Scientist: The target is an MGMT family protein from Betaproteobacteria: MHMLADEVVAIAPEREKFFGCSGRMLLPCPSTVAAVVKEIPSGKVATLELLRSELARRAEVEAVCPFQTKQALRAIAEQTDAVPLWRLVKRSGELLKYLPGGSARQSSLLGKEKVAVEQTATGERVKNLKAHLVSFEVSAS

The starting minibinder is: GLKPAESKLSLKIGDGRYFVEFEIIKGDIVKITLRDIDEPDKVKAAKIVDINDLEEIKKFLKKEGEIDIDEKNLEKIRDDVKELIKKANQ

The two are predicted to dock like this:
């Protein structure tokens, strides 16, 4: 059950403290999420927070639904290997266990791109995350 | 009347790694659900408490969310949830 198109909804009043704002929220479809992820170059990563921030900027909305974003990522993973989902990490660089092949495959793919992964007590994460964060450039045109 | 969306308050907590949902059960009794923002479909932890029992809420957040919430922020959360309860009873 995957959305075929983006949906934009009003941020419900009970969610305003969650997002820190009022306004509108994007419920992104898989193709919209995939377009952003494809722009992450080899050797760079994006946190899911950074991904949602870029989605919000492109859609000109204040917030992006984290639940629908994860649903879109899973849908992409089920349909194609061409989108570099292994370049996505959690907030502190933690690997995404729900991607195909789990964190072991993700770690291997990142290693081939010279993005080091370290072991911690709670699992694997990107070492020196800040040095590897992508910058989504806004065109100067 | 009370609708499901109007019976919950969600907010990010700590450094934004987790968010917490307060769902009204009955009176001042609420269900607190802690979720990871990056895996929001999964419940990390949950507890049913009296919203006025700030010590129990603080203990839950510290143990399950690794968050030392300061007293002023905790009191603000209680007040926001009690406002939601008040609206639900109108």
């Amino acid at each position: 059950m995957h959305m075929l198109a983006d949906e934009v909804v009003a941020i419900a009043p009970e969610r305003e403290k969650f997002f820190g704002c009022s306004g509108r929220m994007l419920l992104p479809c898989p193709s919209t999420v995939a377009a952003v992820v494809k722009e992450i170059p080899s050797g760079k990563v994006a946190t899911l927070e950074l991904l949602r921030s870029e989605l919000a900027r492109r859609a000109e909305v204040e917030a992006v639904c984290p639940f629908q974003t994860k649903q879109a990522l899973r849908a992409i993973a089920e349909q194609t290997d061409a989108v570099p989902l292994w370049r996505l990490v959690k907030r502190s660089g933690e690997l995404l266990k729900y991607l195909p092949g789990g964190s072991a495959r993700q770690s291997s793919l990142l290693g081939k791109e010279k993005v080091a992964v370290e072991q911690t007590a709670t699992g694997e994460r990107v070492k020196n995350l800040k040095a590897h964060l992508v910058s989504f450039e806004v065109s100067a045109s | 009347g009370l609708k499901p969306a109007e019976s919950k308050l969600s907010l990010k907590i700590g450094d934004g790694r987790y968010f917490v949902e307060f769902e009204i059960i009955k009176g001042d009794i609420v269900k607190i659900t802690l979720r990871d923002i990056d895996e929001p479909d999964k419940v990390k932890a949950a507890k049913i408490v009296d919203i006025n029992d700030l010590e129990e809420i603080k203990k839950f957040l510290k143990k399950e969310g690794e968050i030392d919430i300061d007293e002023k922020n905790l009191e603000k959360i209680r007040d926001d949830v009690k406002e939601l309860i008040k609206k639900a009873n109108q």

Colleague: All structures and binding changes here are computed by a model that assesses predicted interfaces, not measured.

Scientist: The first step is Lys3Ala/Ile37Tyr. In the binder's loops, Lys3 has no steady contact, while Ile37 rests against target Phe18 and Pro66. What happens?

Colleague: Computed binding holds level, so the start remains the running best. Tyr37 keeps both partners and reaches target Arg52, but binder Lys12 leaves target Phe18.

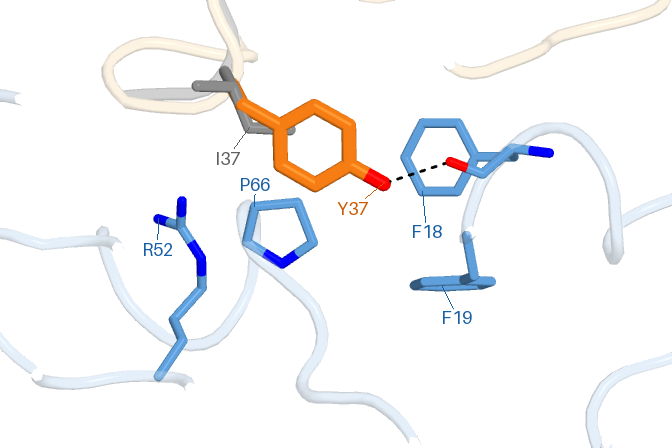
Ile37Tyr, with the old side chain gray, the new one orange, and target Phe18, Phe19, Arg52 and Pro66 blue. Here and below, any dashes link polar atoms that lie close in one sampled model; the text follows the consensus of the predictions, so the two can differ.

Scientist: What about Asp36Gln? That third-strand aspartate forms a salt bridge with target Lys90.

Colleague: Computed binding goes down. No reliable pose emerges, but losing the charge that pairs with the lysine is a likely cause.

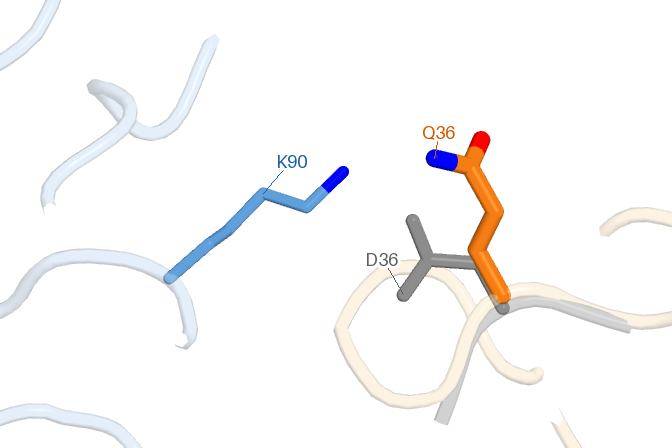
Asp36Gln overlaid on the earlier pose, beside target Lys90.

Scientist: And Lys3Ala/Asn73Glu, in a loop and the second helix? Neither residue steadily touches the target.

Colleague: Computed binding is essentially unchanged, and neither swap is kept. The replacements also lack lasting contacts.

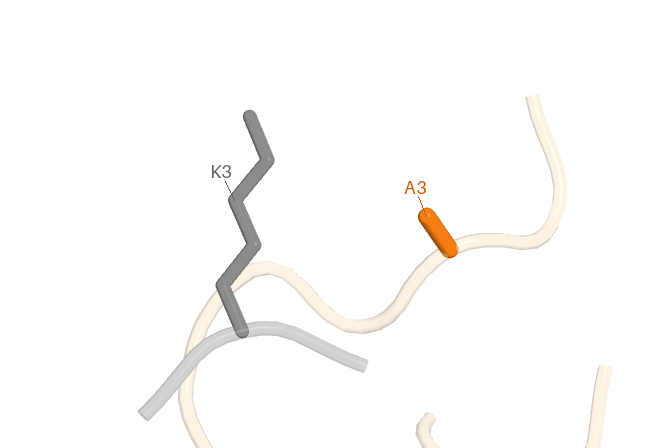
Lys3Ala, with the old binder overlaid on the new pose and no target residue nearby.

Scientist: How does Ile37Tyr fare alone, against target Phe18 and Pro66?

Colleague: Computed binding again stays level, so isoleucine remains. The larger ring reaches target Arg52 without evident benefit.

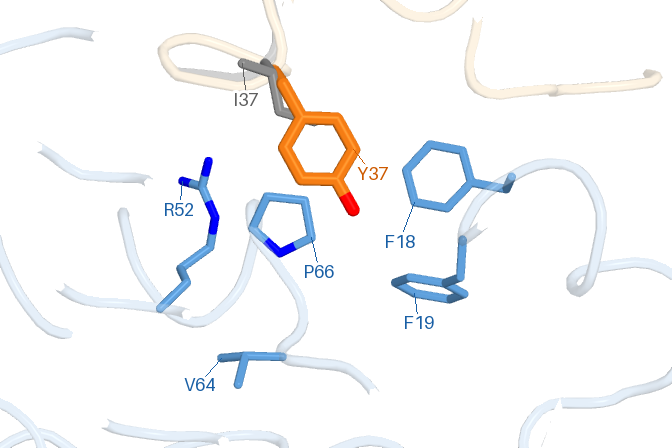
Ile37Tyr among target Phe18, Phe19, Arg52, Val64 and Pro66.

Scientist: Next is Glu39Lys, at a loop residue that grazes target Lys70, Lys90 and Tyr98.

Colleague: This is expected to be a weaker binder. Its placement is uncertain, though the two target lysines would probably repel another positive charge.

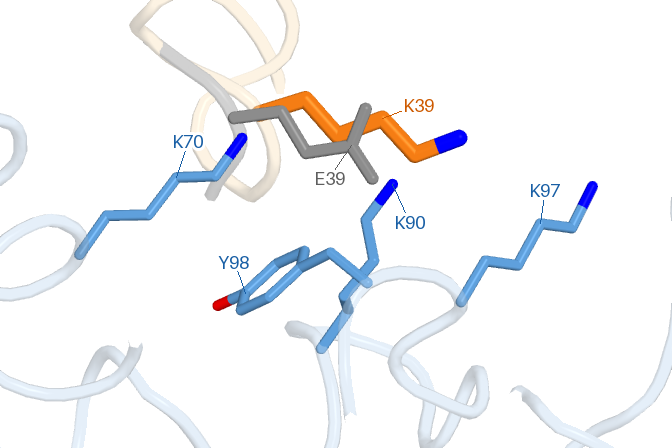
Glu39Lys overlaid on the earlier pose, near target Lys70, Lys90, Lys97 and Tyr98.

Scientist: What of Lys8Ile/Leu11Met/Glu39Asp? On the binder's first strand, Lys8 has no steady partner and Leu11 lies against target Lys17. Glu39 has those same glancing contacts.

Colleague: Computed binding goes up, making this the running best. Asp39 forms a salt bridge with target Lys70 and leans on target Tyr98. Met11 retains target Lys17, Ile8 brushes target Glu14 and Arg15, and binder Leu9 and Ser10 pick up target Glu14. The shorter acid may position its charge better, but no single swap can take the credit.

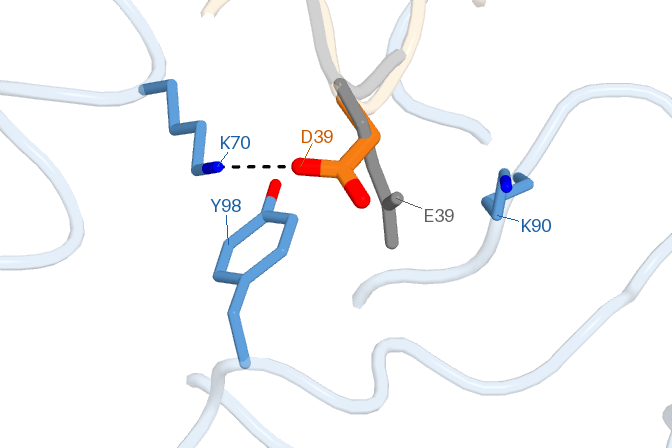
Glu39Asp with target Lys70, Lys90 and Tyr98.

Scientist: Then comes Met11Lys/Asp15Ile/Asp80Gly. Met11 touches target Lys17, helical Asp80 pairs with that lysine's charge, and the loop backbone at Asp15 hydrogen-bonds to target Arg91.

Colleague: Computed binding drops sharply, with no dependable pose. Removing two acids and adding a lysine near positive target residues probably spoils the charge match, though the effects cannot be separated.

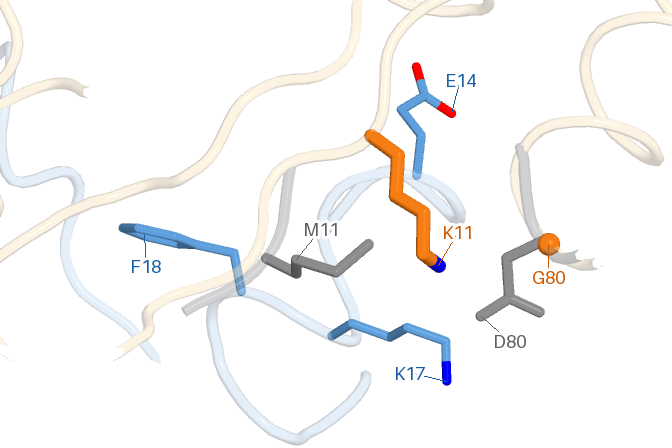
Met11Lys/Asp80Gly overlaid on the earlier pose, with target Glu14, Lys17 and Phe18.

Scientist: What does Ile37Tyr do in this running best, where isoleucine still meets target Phe18 and Pro66?

Colleague: It is expected to be a much stronger binder, and the swap is kept. Tyr37 contacts target Phe18, Arg52 and Pro66 and now hydrogen-bonds to that phenylalanine's backbone. Binder Lys12 gains hydrogen bonds to the target backbone at Lys17 and Phe19, while binder Leu9 and Ser10 release target Glu14. The three swaps already kept may let the tyrosine settle differently, so a swap's value can depend on its background.

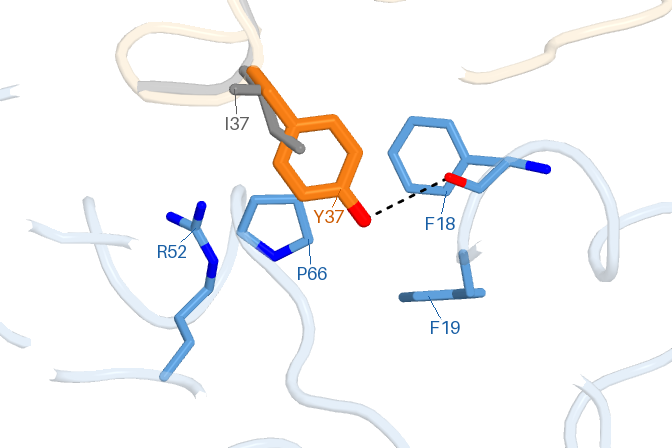
Ile37Tyr beside target Phe18, Phe19, Arg52 and Pro66.

Scientist: And Arg17Phe/Asp80Trp? The binder's loop Arg17 lies along target Arg91 and pairs with target Glu94, while Asp80 pairs with target Lys17.

Colleague: Computed binding goes down steeply, and the pose is unresolved. Bulky aromatics can sustain neither salt bridge, which plausibly contributes.

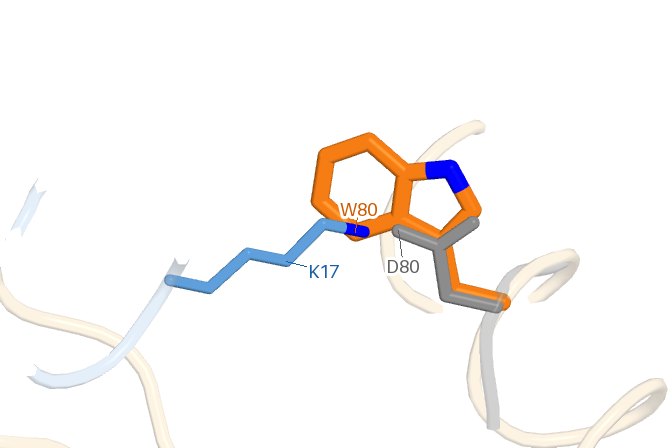
Asp80Trp overlaid on the earlier pose, near target Lys17.

Scientist: Next is Ser10Ala/Glu66Gly. Ser10, on the first strand, nestles against target Phe18, their backbones hydrogen-bonded. Loop residue Glu66 has no lasting contact.

Colleague: Computed binding rises, and both swaps carry forward. Ala10 preserves the serine's contacts, which need no hydroxyl, and Gly66 stays off the interface. Binder Leu2 newly meets target Arg15, Phe18 and Phe67. That packing may help, but which swap matters is unclear.

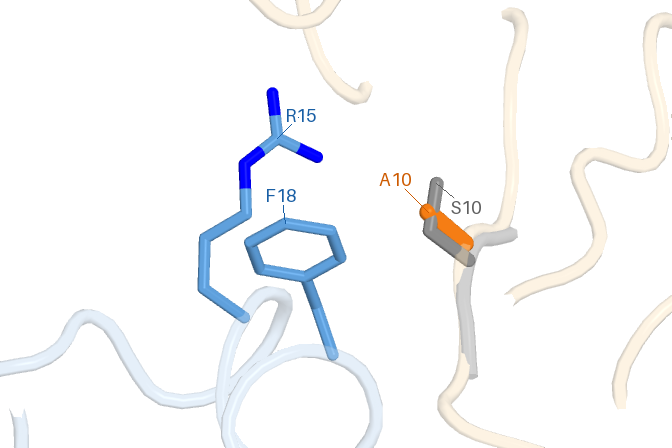
Ser10Ala with target Arg15 and Phe18.

Scientist: What about Arg17Phe/Asp39Asn/Asp41Asn? Arg17 engages target Arg91 and Glu94. Both loop aspartates pair with target Lys70, and they touch target Tyr98 and Phe67, respectively.

Colleague: The result is expected to be a far weaker binder, and it cannot be placed reliably. Asparagine keeps aspartate's approximate shape without its charge, so lost salt bridges are a likely cause, including the arginine's.

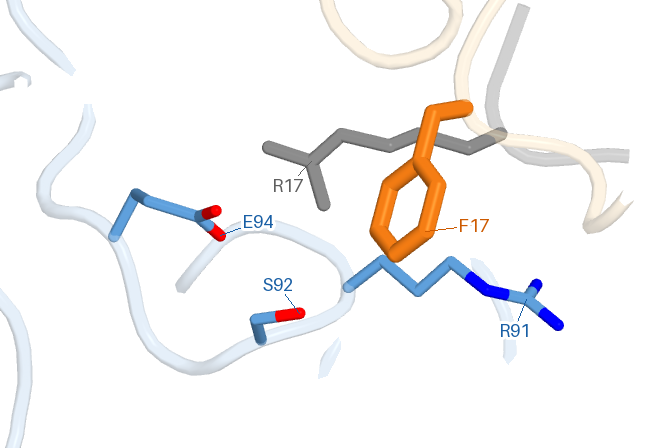
Arg17Phe overlaid on the earlier pose, by target Arg91, Ser92 and Glu94.

Scientist: And Gly1Ser, where the binder's tip skims target Phe67?

Colleague: Computed binding hardly moves, so glycine stays. Serine finds no steady partner, suggesting the tip contributes little.

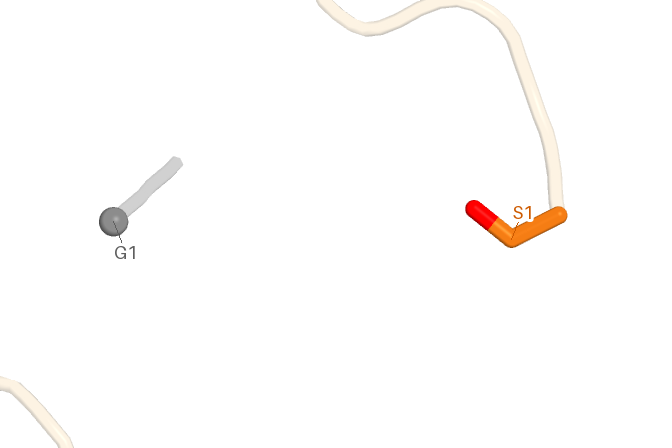
Gly1Ser, with the old binder overlaid on the new pose and no target residue in range.

Scientist: Pro4Phe changes a loop residue that just brushes target Arg15. How does it fare?

Colleague: Computed binding goes down. Phe4 only grazes that arginine too, while binder Leu2 and Ala5 lose target Arg15 and Glu14, respectively, and binder Asp15 loses its salt bridge to target Arg91. Proline's rigidity may have organized the opening segment.

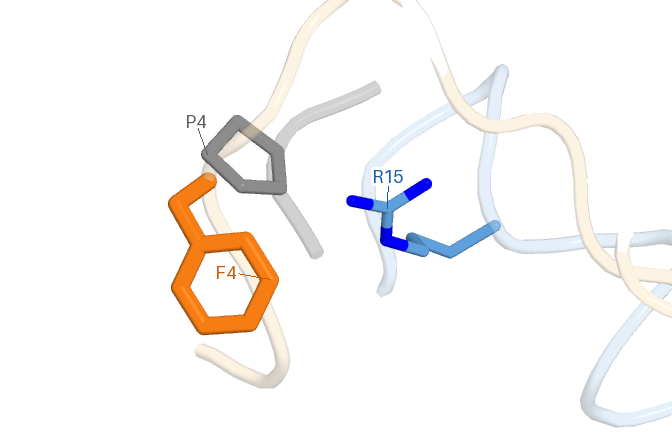
Pro4Phe beside target Arg15.

Scientist: What about Val43Pro, at a loop position without steady target contact?

Colleague: It is expected to be a stronger binder and becomes the running best. Pro43 also has no steady partner. Binder Gly16 gains a backbone hydrogen bond to target Arg91, while some contacts with target Arg15 and Phe19 disappear. The contacts offer no clear explanation, though proline might stiffen the neighboring binding loop.

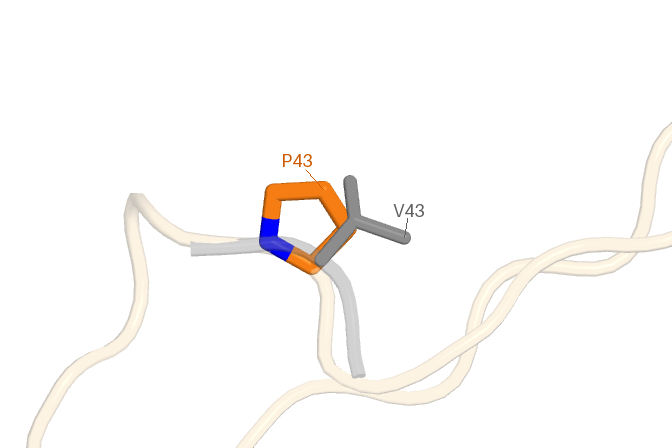
Val43Pro, with no target residue close enough to draw.

Scientist: Next is Ala10Leu/Asp38Phe/Asp41Ser. Ala10 holds target Phe18, and Asp41 meets target Phe67 and Lys70. Loop residue Asp38 touches target Leu48 and Lys90, pairs with target Arg52, and hydrogen-bonds to target Arg91's backbone.

Colleague: Computed binding falls a long way, leaving no trustworthy pose. Crowding and lost salt bridges could both contribute.

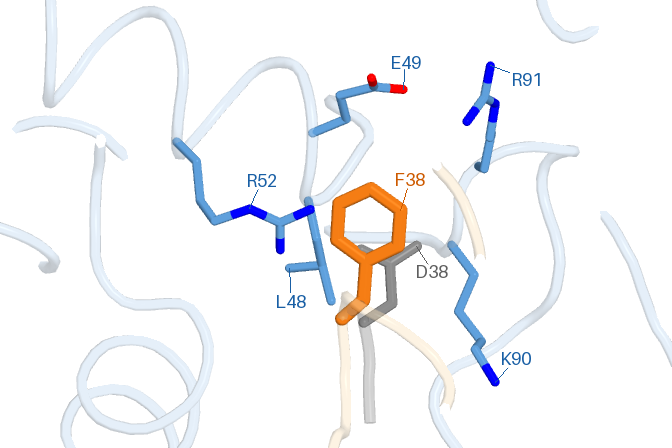
Asp38Phe overlaid on the earlier pose, among target Leu48, Glu49, Arg52, Lys90 and Arg91.

Scientist: And Pro40Ala? This loop proline sits against target Pro66 and Phe67.

Colleague: That is expected to be a much weaker binder. Ala40 loses the packing, and binder Ala10 lets go of target Phe18. New polar contacts with target Lys90 and Ser92 do not compensate. The proline ring probably supplies both a nonpolar surface and the loop's shape.

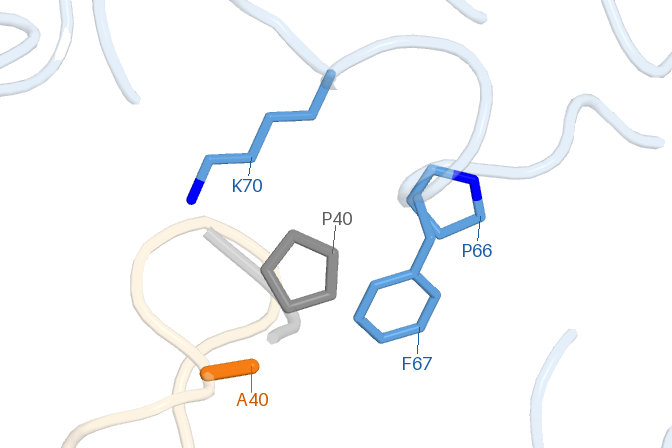
Pro40Ala near target Pro66, Phe67 and Lys70.

Scientist: What does Ala10Ile do, given alanine's packing and backbone bond with target Phe18?

Colleague: Computed binding goes down sharply. The binder shifts, Ile10 scarcely reaches that phenylalanine, and binder Met11, Lys12 and Asp15 lose contacts. Since serine and alanine both fit, the branched side chain is probably too large.

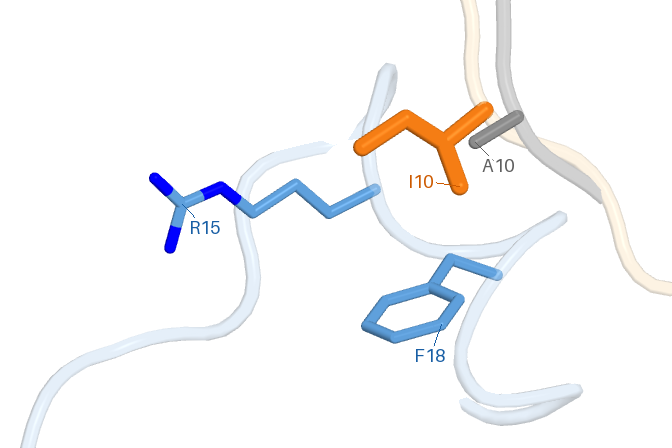
Ala10Ile with target Arg15 and Phe18.

Scientist: And Gly1Ser/Arg17Glu/Phe19Ala? Gly1 now has no steady contact. Arg17 engages target Arg91 and Glu94 but lies near positive target Lys90. The binder's Phe19, on its second strand, meets target Phe18 and Phe67.

Colleague: Computed binding declines. Ser1 stays free, Glu17 keeps only target Arg91, and Ala19 keeps only target Phe18. Binder Asp15 also loses its salt bridge, and binder Tyr37 its hydrogen bond to target Phe18. Together these losses presumably outweigh any relief from repulsion.

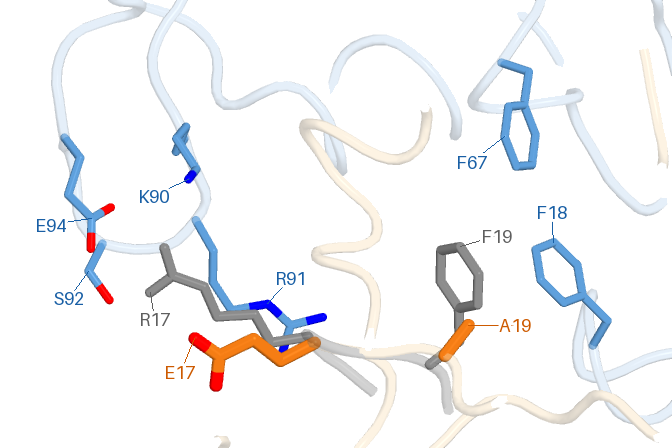
Arg17Glu/Phe19Ala with target Phe18, Phe67, Lys90, Arg91, Ser92 and Glu94.

Scientist: Which design is best overall?

Colleague: The one carrying Lys8Ile/Ser10Ala/Leu11Met/Ile37Tyr/Glu39Asp/Val43Pro/Glu66Gly. It is expected to be a much stronger binder than the start, with a confidently predicted interface.

Its sequence is: GLKPAESILAMKIGDGRYFVEFEIIKGDIVKITLRDYDDPDKPKAAKIVDINDLEEIKKFLKKEGGIDIDEKNLEKIRDDVKELIKKANQ

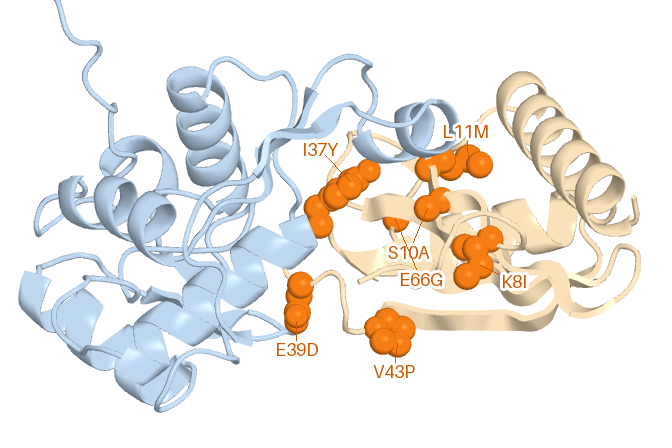
The final complex, with the target pale blue, the binder pale orange, and side chains that differ from the start as orange spheres.

Scientist: So what does this target want from a binder?

Colleague: The predictions favor an acidic stretch facing the target's positive residues: binder Asp36 for target Lys90, Asp38 for target Arg52, and Asp39 and Asp41 for target Lys70. Within that stretch, they favor Pro40 against target Pro66 and Phe67 and, in a suitable background, Tyr37 bonding to target Phe18's backbone. Proline is preferred nearby at binder position 43.

They also favor a small residue at binder position 10, close against target Phe18. Binder Phe19's aromatic packing and the salt bridges from binder Asp15, Arg17 and Asp80 look worth keeping, although those residues change only in combined swaps. The predictions argue against bulk at binder position 10, positive charge at 39, neutralizing the interface acids, and replacing the prolines at 4 and 40.